Binding of a minibinder series to phosphoheptose isomerase

The target is phosphoheptose isomerase (GmhA, lpcA).

Target sequence: MGFDFDSFVDGYVADLSRALGTLSKRDLEALYKQVLVVIDGGGTVHFIGNGGSAATPSHSAGDWSKELGLPTLSHVDNISSLTAWANDTSYDNVFAGALSTWAKAGDLVVGYSGSGNSPNVLNGIAKAKELGCQTAAITGDYKGGAGGKLAAIVDVAIVCDTTSMERIEDLQLIINHIVKEAVKADRGLPSHS

Starting binder sequence: SLSPAQREEILQRQLPRFERYNRWLKRNGRADEIAEVLRLAMAGLSPDQKREALAVAAAVLAS

Folding the sequences together gives this model.
């Protein structure tokens, strides 16, 4: 059977649309409420993730800082810190290491992992819990893994209902935009859309 | 630390995901990994809170 590009595109869009439609409004609201707690407490939001699941962290740290006036940090963007922790300890420790310096009780740490089993994200979430942070994760059903260990351990988990790493990563950004826009609307901030 | 209301909300969301992942681990021959999941889930809990969490987890694991 030969490759049919048009059918491939249709399949991609259909799967993405279906997975988007299955997102739990209750879980989205729980994440949104975690962000409101951080805002009201004067805290910081922290994003961690690897590879394609580092893209939403990097983008949203800027987006939420600028658009919400909310201190938001991505621990994927300080290349000196990331490489120093990796080189001097291990790659498994890079987010826990960064959070040990930057995160405080009452902050929110959000882990992004398609599998939900990335050791450095898991260790970062464990560190966040030790520091008294709220925890959340946006994962997926990658390889049928039910959101991985990450989904089982965070205060709020959103498990994208697709086995595709790419579509999980697409949904991570969509979810972050939904939460950001909801906070703007709730707090009467101007929309740019 | 968690207030009683915060703990109840977390349990209502978290316990079904823990139970679902435990079933997945069993189906995939990885039941021995549940100890690591519990260790991670209990990070930051006091000794008394860990005792309570383990009692709840044991009930789920026994079912």
């Amino acid at each position: 059977m030969g490759f049919d590009f048009d059918s491939f595109v249709d399949g991609y869009v259909a799967d993405l649309s279906r997975a988007l439609g299955t997102l739990s409004k209750r879980d989205l609201e729980a994440l949104y409420k975690q962000v409101l707690v951080v805002i009201d407490g004067g805290g910081t939001v922290h994003f961690i993730g690897n590879g394609g699941s580092a893209a939403t962290p990097s983008h949203s740290a800027g987006d939420w800082s600028k658009e919400l006036g909310l201190p938001t940090l991505s621990h994927v963007d300080n290349i000196s810190s990331l490489t120093a922790w990796a080189n001097d300890t291990s790659y498994d420790n890079v987010f826990a290491g960064a959070l040990s310096t930057w995160a405080k009780a009452g902050d929110l740490v959000v882990g992004y992992s398609g599998s939900g089993n990335s050791p450095n994200v898991l260790n970062g979430i464990a560190k966040a819990k030790e520091l008294g942070c709220q925890t959340a994760a946006i994962t997926g059903d990658y390889k049928g893994g039910a959101g991985g260990k990450l989904a089982a351990i965070v205060d709020v988990a959103i498990v994208c209902d697709t086995t595709s790493m790419e579509r999980i990563e697409d949904l991570q950004l969509i979810i972050n935009h939904i939460v950001k826009e909801a906070v703007k609307a709730d707090r009467g901030l101007p929309s740019h859309s | 630390s968690l207030s009683p209301a915060q703990r109840e909300e977390i349990l209502q969301r978290q316990l079904p995901r823990f139970e679902r992942y435990n079933r997945w681990l069993k189906r995939n021959g990885r039941a021995d990994e549940i100890a690591e999941v519990l260790r991670l889930a209990m990070a930051g809990l006091s000794p008394d809170q860990k005792r309570e969490a383990l009692a709840v987890a044991a009930a789920v694991l026994a079912s």

All structures and binding changes described here are computational predictions, not measurements.

1. The binder changes Y to R at position 21 and E to F at position 36. The prediction is a large loss in affinity against the reference, the best design so far and here the starting binder. In helix 1, binder Y21 lies against target G148, K149 and A152, whereas E36 in helix 2 only grazes K149. The mutant cannot be placed reliably. Lost aromatic packing is a plausible cause, but the mutations are not tested apart.

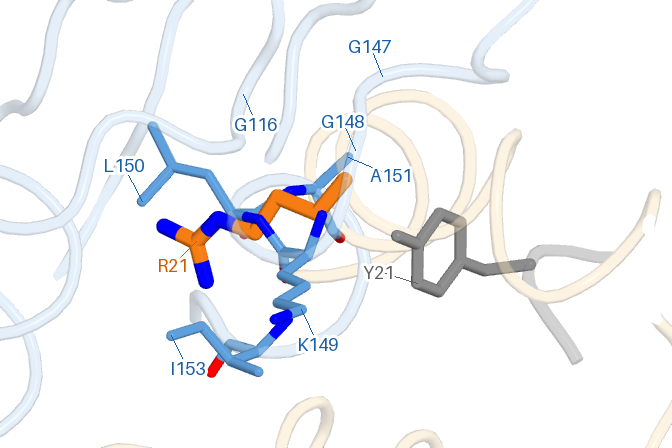
Y to R at position 21, overlaid on the earlier pose, with the old side chain gray, the new one orange and target residues, including G148 and K149, blue. Throughout, dashed lines are the polar contacts of just the one model drawn; a bond that most other predictions lack is treated as absent in the text.

2. The mutant with I to Y at position 10 is predicted to bind more weakly. Binder I10, in helix 1, rests against target D155. The larger ring may fit poorly there, although no dependable pose is available to show it.

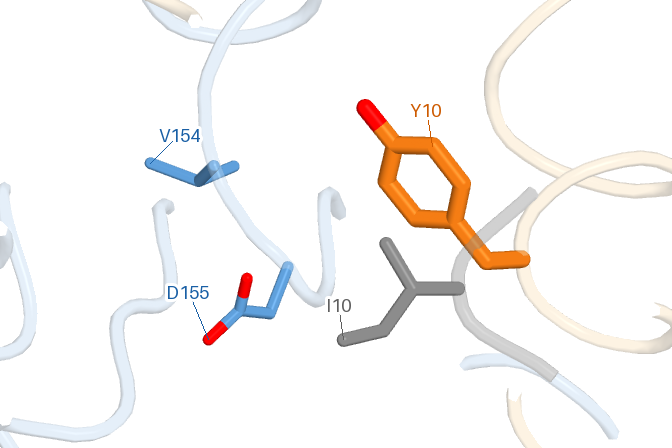
I to Y at position 10, beside target V154 and D155.

3. Changing Y to K at position 21 and L to K at position 40 leaves the modelled hold far looser. Binder Y21 covers the patch around target K149, and L40 in helix 2 meets target L122 and I153. The mutant's placement is uncertain, but both mutations put charge where nonpolar packing is probably needed.

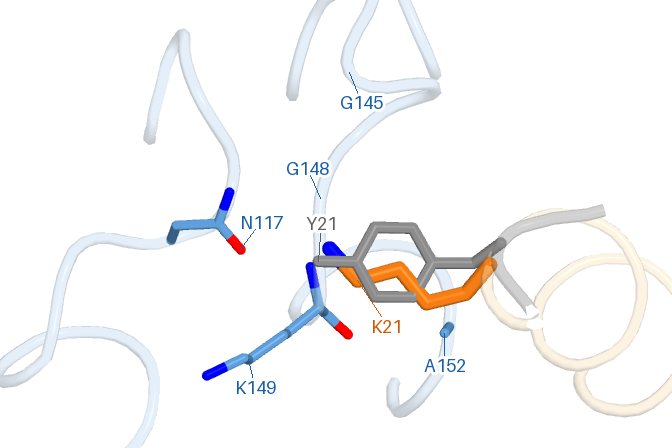
Y to K at position 21, overlaid on the earlier pose near target G148, K149 and A152.

4. For E to D at position 33, the expectation is a loss in affinity. Binder E33, in helix 2, forms a salt bridge with target K149. Aspartate keeps the charge but is a methylene shorter and may not reach as well, an inference with no firm pose to support it.

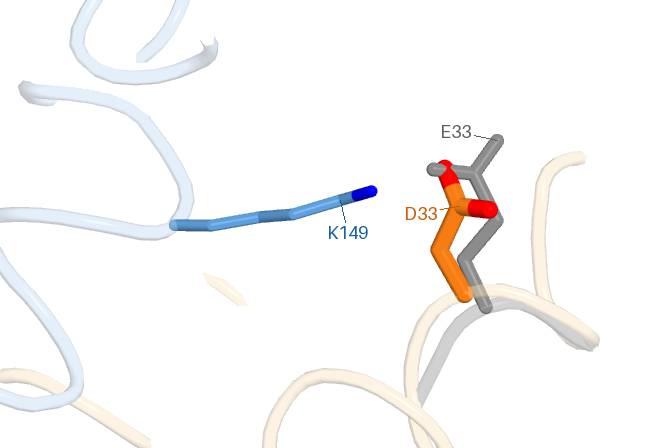
E to D at position 33, beside target K149.

5. With Q to I at position 14, the computed binding is weaker. Binder Q14, in helix 1, touches target V154 and hydrogen bonds to its backbone. Isoleucine cannot make that bond and finds no lasting contact. Nearby, binder I10 leaves target D155, and binder R17 trades its bonds to target D27 and A157 for one to the D155 backbone.

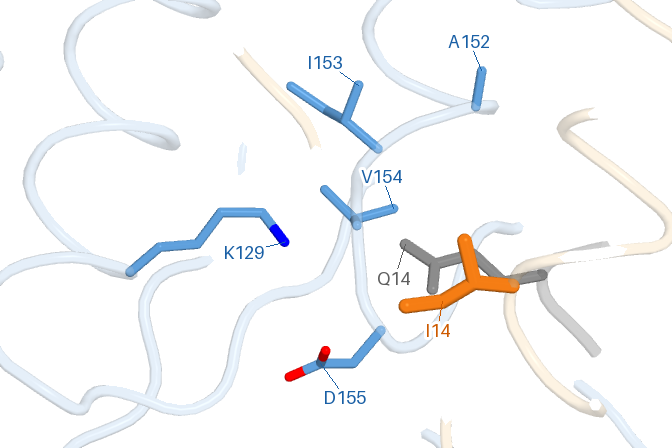
Q to I at position 14, near target I153, V154 and D155.

6. Changing E to K at position 33 loosens the predicted hold. The salt bridge partner of target K149 becomes a like charge, so repulsion is a reasonable explanation, though the mutant's geometry is unresolved. The starting binder remains the reference.

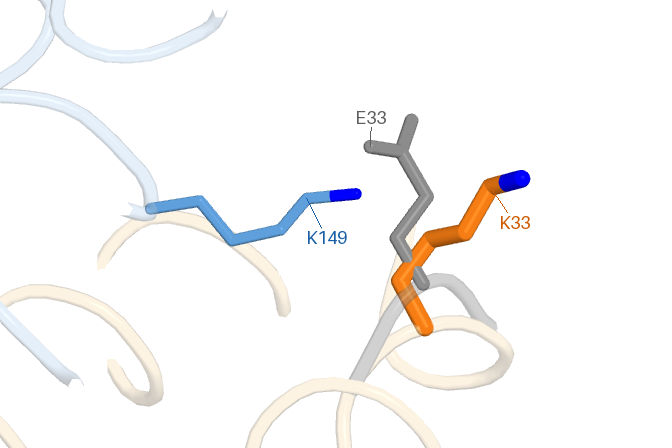
E to K at position 33, beside target K149.

7. For V to F at position 37, the prediction is a large gain in affinity. Binder V37, in helix 2, touches target K149; the ring keeps that contact and extends to A152, probably burying more nonpolar surface. Binder Y21 gains a hydrogen bond to target N117, while binder R17 shifts from target D27 and A157 to A152. This mutant becomes the reference.

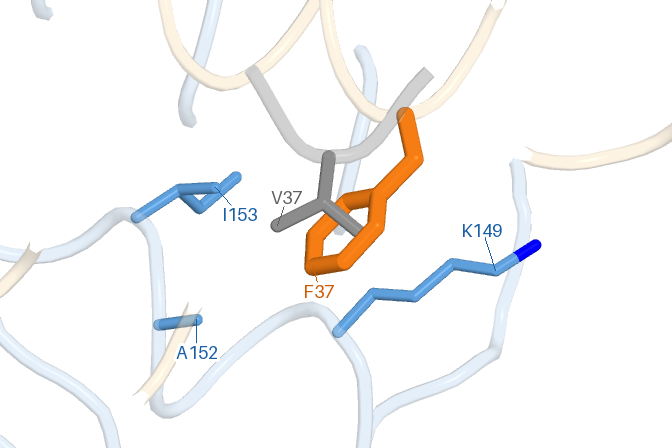
V to F at position 37, near target K149, A152 and I153.

8. The mutant with Q to M at position 14 is expected to bind far more weakly. In this reference, binder Q14 hydrogen bonds to the backbone of target I153 and V154. Methionine has no amide to do so, which may explain why no convincing pose emerges.

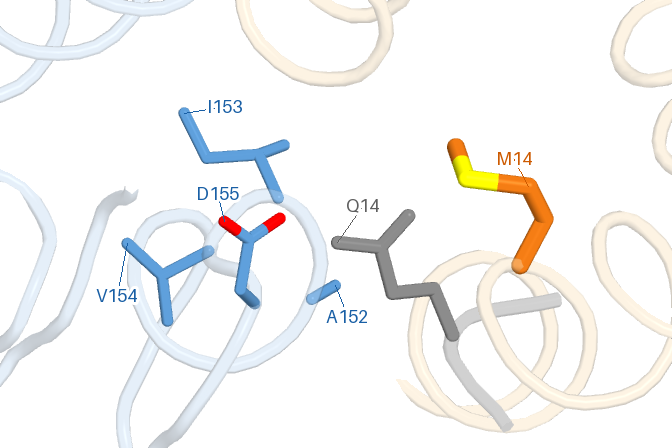
Q to M at position 14, overlaid on the earlier pose near target I153 and V154.

9. Changing I to N at position 10 and F to V at position 37 tightens the modelled hold. Binder N10 still rests on target D155 and adds a hydrogen bond to it, while V37 gives up target A152. Binder Q14 moves its hydrogen bonding from the target backbone to K129, and binder L2 meets target Q134. The mutant becomes the reference. It differs from the start only by N10, so asparagine is favored over isoleucine, but the return to valine is not shown to help.

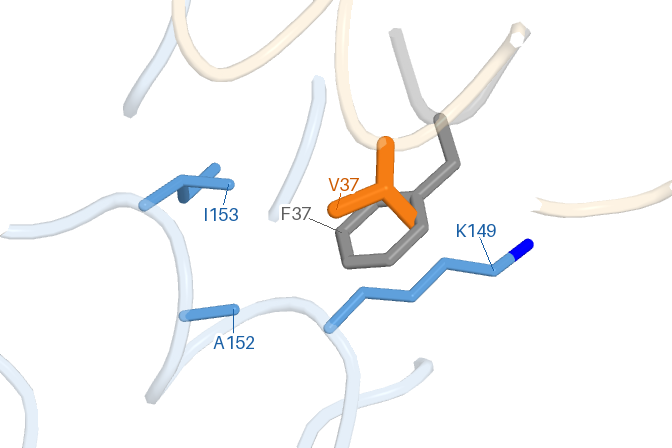
F to V at position 37, near target K149, A152 and I153.

10. For S to G at position 1, the expectation is no real difference in affinity. Either residue at the binder's tip only skims target A105 and G106, so the hydroxyl appears to contribute little. The reference keeps S1.

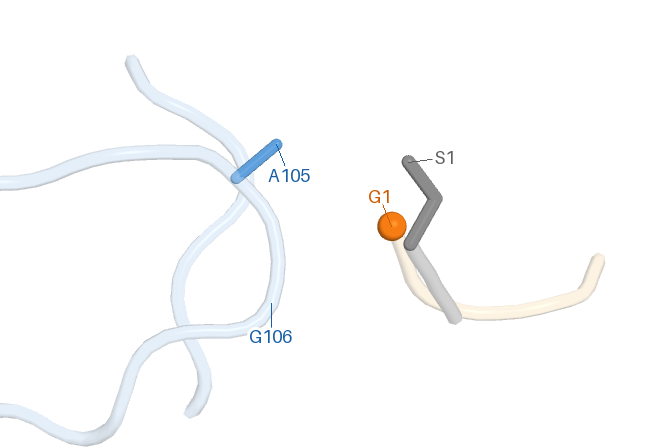
S to G at position 1, near target A105 and G106.

11. With L to E at position 2 and N to F at position 10, the predicted binding is far weaker. Binder L2, in the opening loop, touches target Q134, and binder N10 bonds to target D155; neither replacement keeps a stable contact. Binder Q14 also loses target K129 and I153. The result fits the poor showing of tyrosine at position 10, but the glutamate may share the blame.

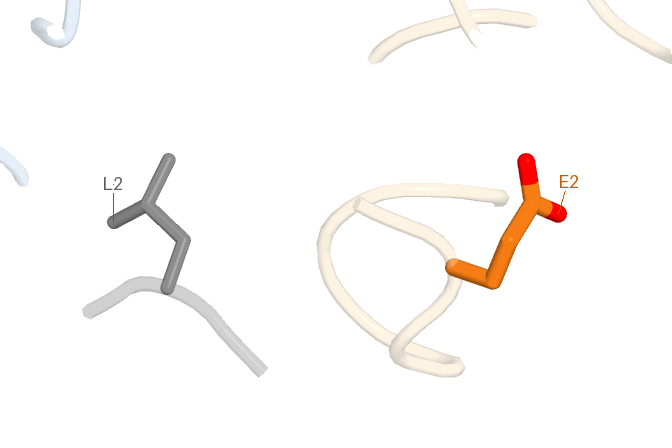
L to E at position 2, with the old binder overlaid on the new pose and no target residue close enough to draw.

12. Changing A to L at position 41 and A to G at position 43 leaves the computed hold looser. In helix 2, binder L41 retains the backbone hydrogen bond to target K129 and reaches I153. In the following loop, glycine loses most of alanine's contact with target A126 and K129. Binder N10 and Q14 also lose their existing hydrogen bonds, with Q14 turning to the target backbone. Added bulk, lost packing or a floppier loop could each be responsible.

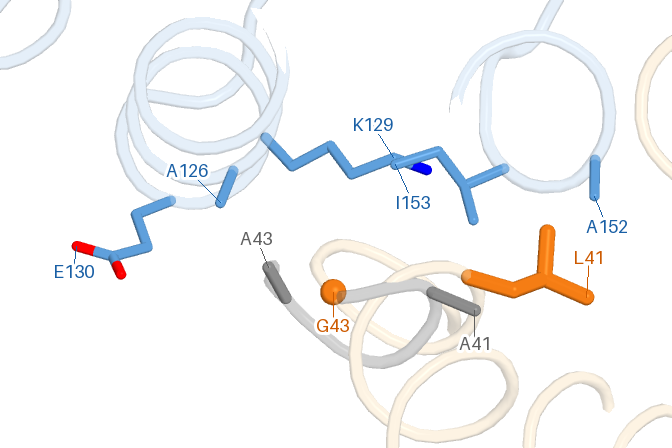
A to L at position 41 and A to G at position 43, near target A126, K129 and I153.

13. For R to V at position 13, the prediction is a loss in affinity. Binder R13 stretches from helix 1 to lie against target V156, whereas valine only brushes D155. The short, branched side chain probably lacks the reach.

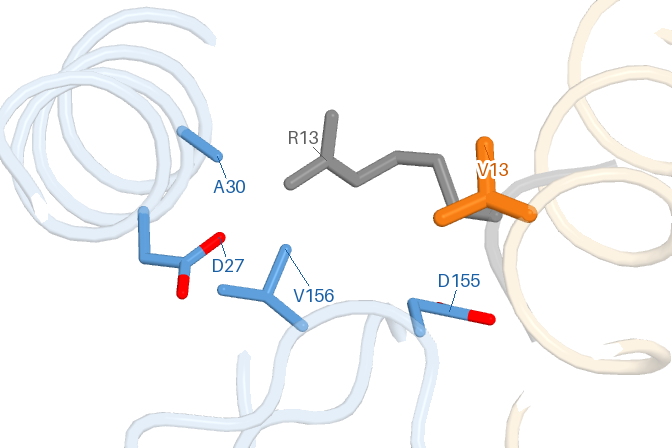
R to V at position 13, near target A30, D155 and V156.

14. The mutant with A to L at position 43 is predicted to bind about as well as the reference. Leucine keeps the packing against target A126 and K129 and adds a backbone hydrogen bond to K129, but binder N10 loses target D155 and binder Q14 switches partners. Gains and losses may cancel, and A43 stays.

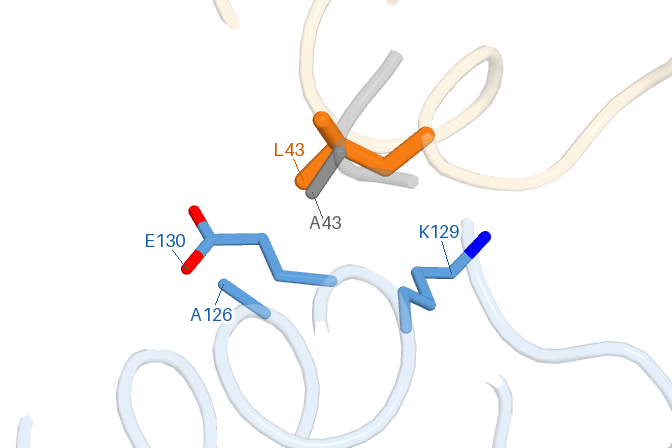
A to L at position 43, near target A126, K129 and E130.

15. Changing L to F at position 11 and R to D at position 17 makes the expected hold tighter. Both lie in helix 1, and neither residue at position 11 touches the target consistently. Binder R17 hydrogen bonds to the backbone of target A151, V154 and D155, whereas D17 makes only glancing contact. Binder L2 gains target G106 and binder R13 gains target A30, but the N10 hydrogen bond disappears. The contacts do not explain the improvement, and neither mutation can be credited alone. Both enter the reference.

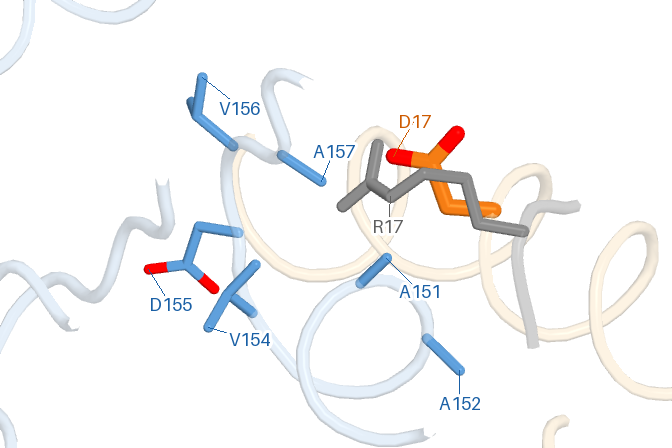
R to D at position 17, near target A151, A152, D155 and A157.

16. For Q to M at position 14 in this background, the prediction is a gain in affinity. Methionine gives up the hydrogen bond to target K129 but stays against I153 and V154, and binder L40 regains target L122. Unlike in mutant 8, the glutamine being replaced is not bonded to the target backbone, so a flexible nonpolar chain may now cost less and pack better. The mutant becomes the reference.

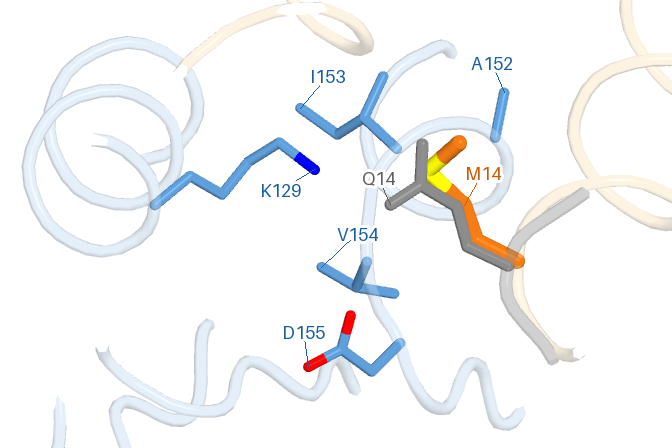
Q to M at position 14, near target K129, I153 and V154.

17. With A to Y at position 41, the modelled binding is far weaker. Tyrosine keeps the backbone hydrogen bond to target K129 and the contact with I153. However, binder L2 loses target G106 and binder R13 loses target A30 and D155, even as the salt bridge from binder E33 to target K149 returns. The bulky ring may tilt the binder on the surface.

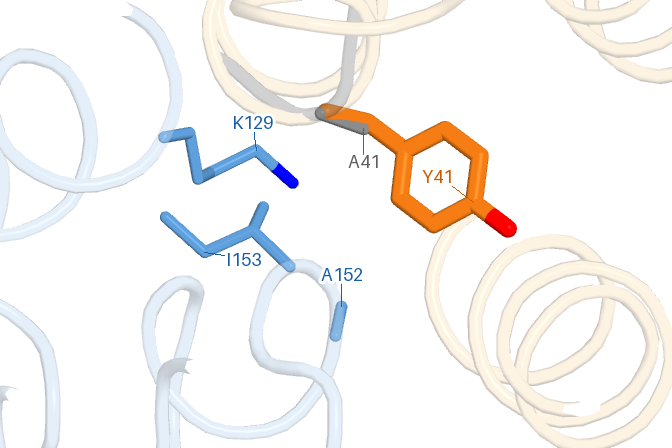
A to Y at position 41, near target K129, A152 and I153.

The best design overall is mutant 16, which carries N10, F11, M14 and D17. Its interface is modelled with confidence, and it is predicted to bind far more strongly than the start.

Final binder sequence: SLSPAQREENFQRMLPDFERYNRWLKRNGRADEIAEVLRLAMAGLSPDQKREALAVAAAVLAS

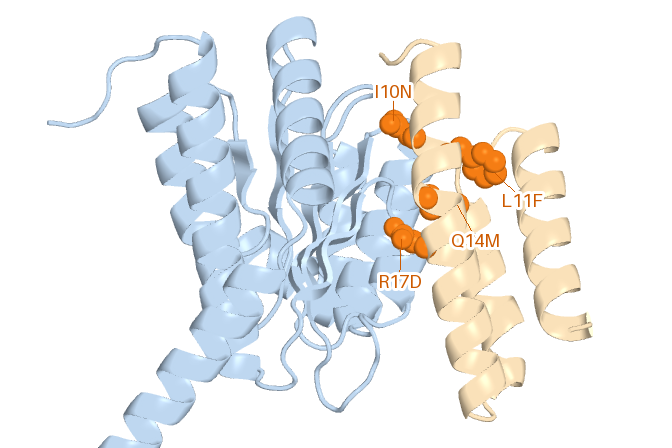
The final complex, with the target pale blue, the binder pale orange and the side chains that differ from the start as orange spheres.

The predictions favor a binder that packs closely along target residues 145 to 156 and the helix bearing L122, A126 and K129. In binder helix 1, aromatic Y21 covers target G148, K149 and A152, while W24, never varied, covers target G145 and A146. Position 10 favors a compact polar residue beside target D155, and position 13 a long side chain. Position 14 favors glutamine where it bonds to the target backbone, but methionine in the final setting. Binder F11 and D17 are supported only as a pair.

In binder helix 2 and the following loop, the predictions favor nonpolar residues: valine or phenylalanine at 37, leucine at 40, a small alanine at 41, and alanine or leucine at 43. Phenylalanine at 37 helps greatly alongside I10 but is untested with N10. Glutamate is preferred at 33 over aspartate or lysine, although its salt bridge is absent from the final interface. The predictions argue against aromatic rings at binder positions 10 and 41 and, on the evidence of paired mutations only, against positive charge at 21 and 40, glutamate at 2 and glycine at 43.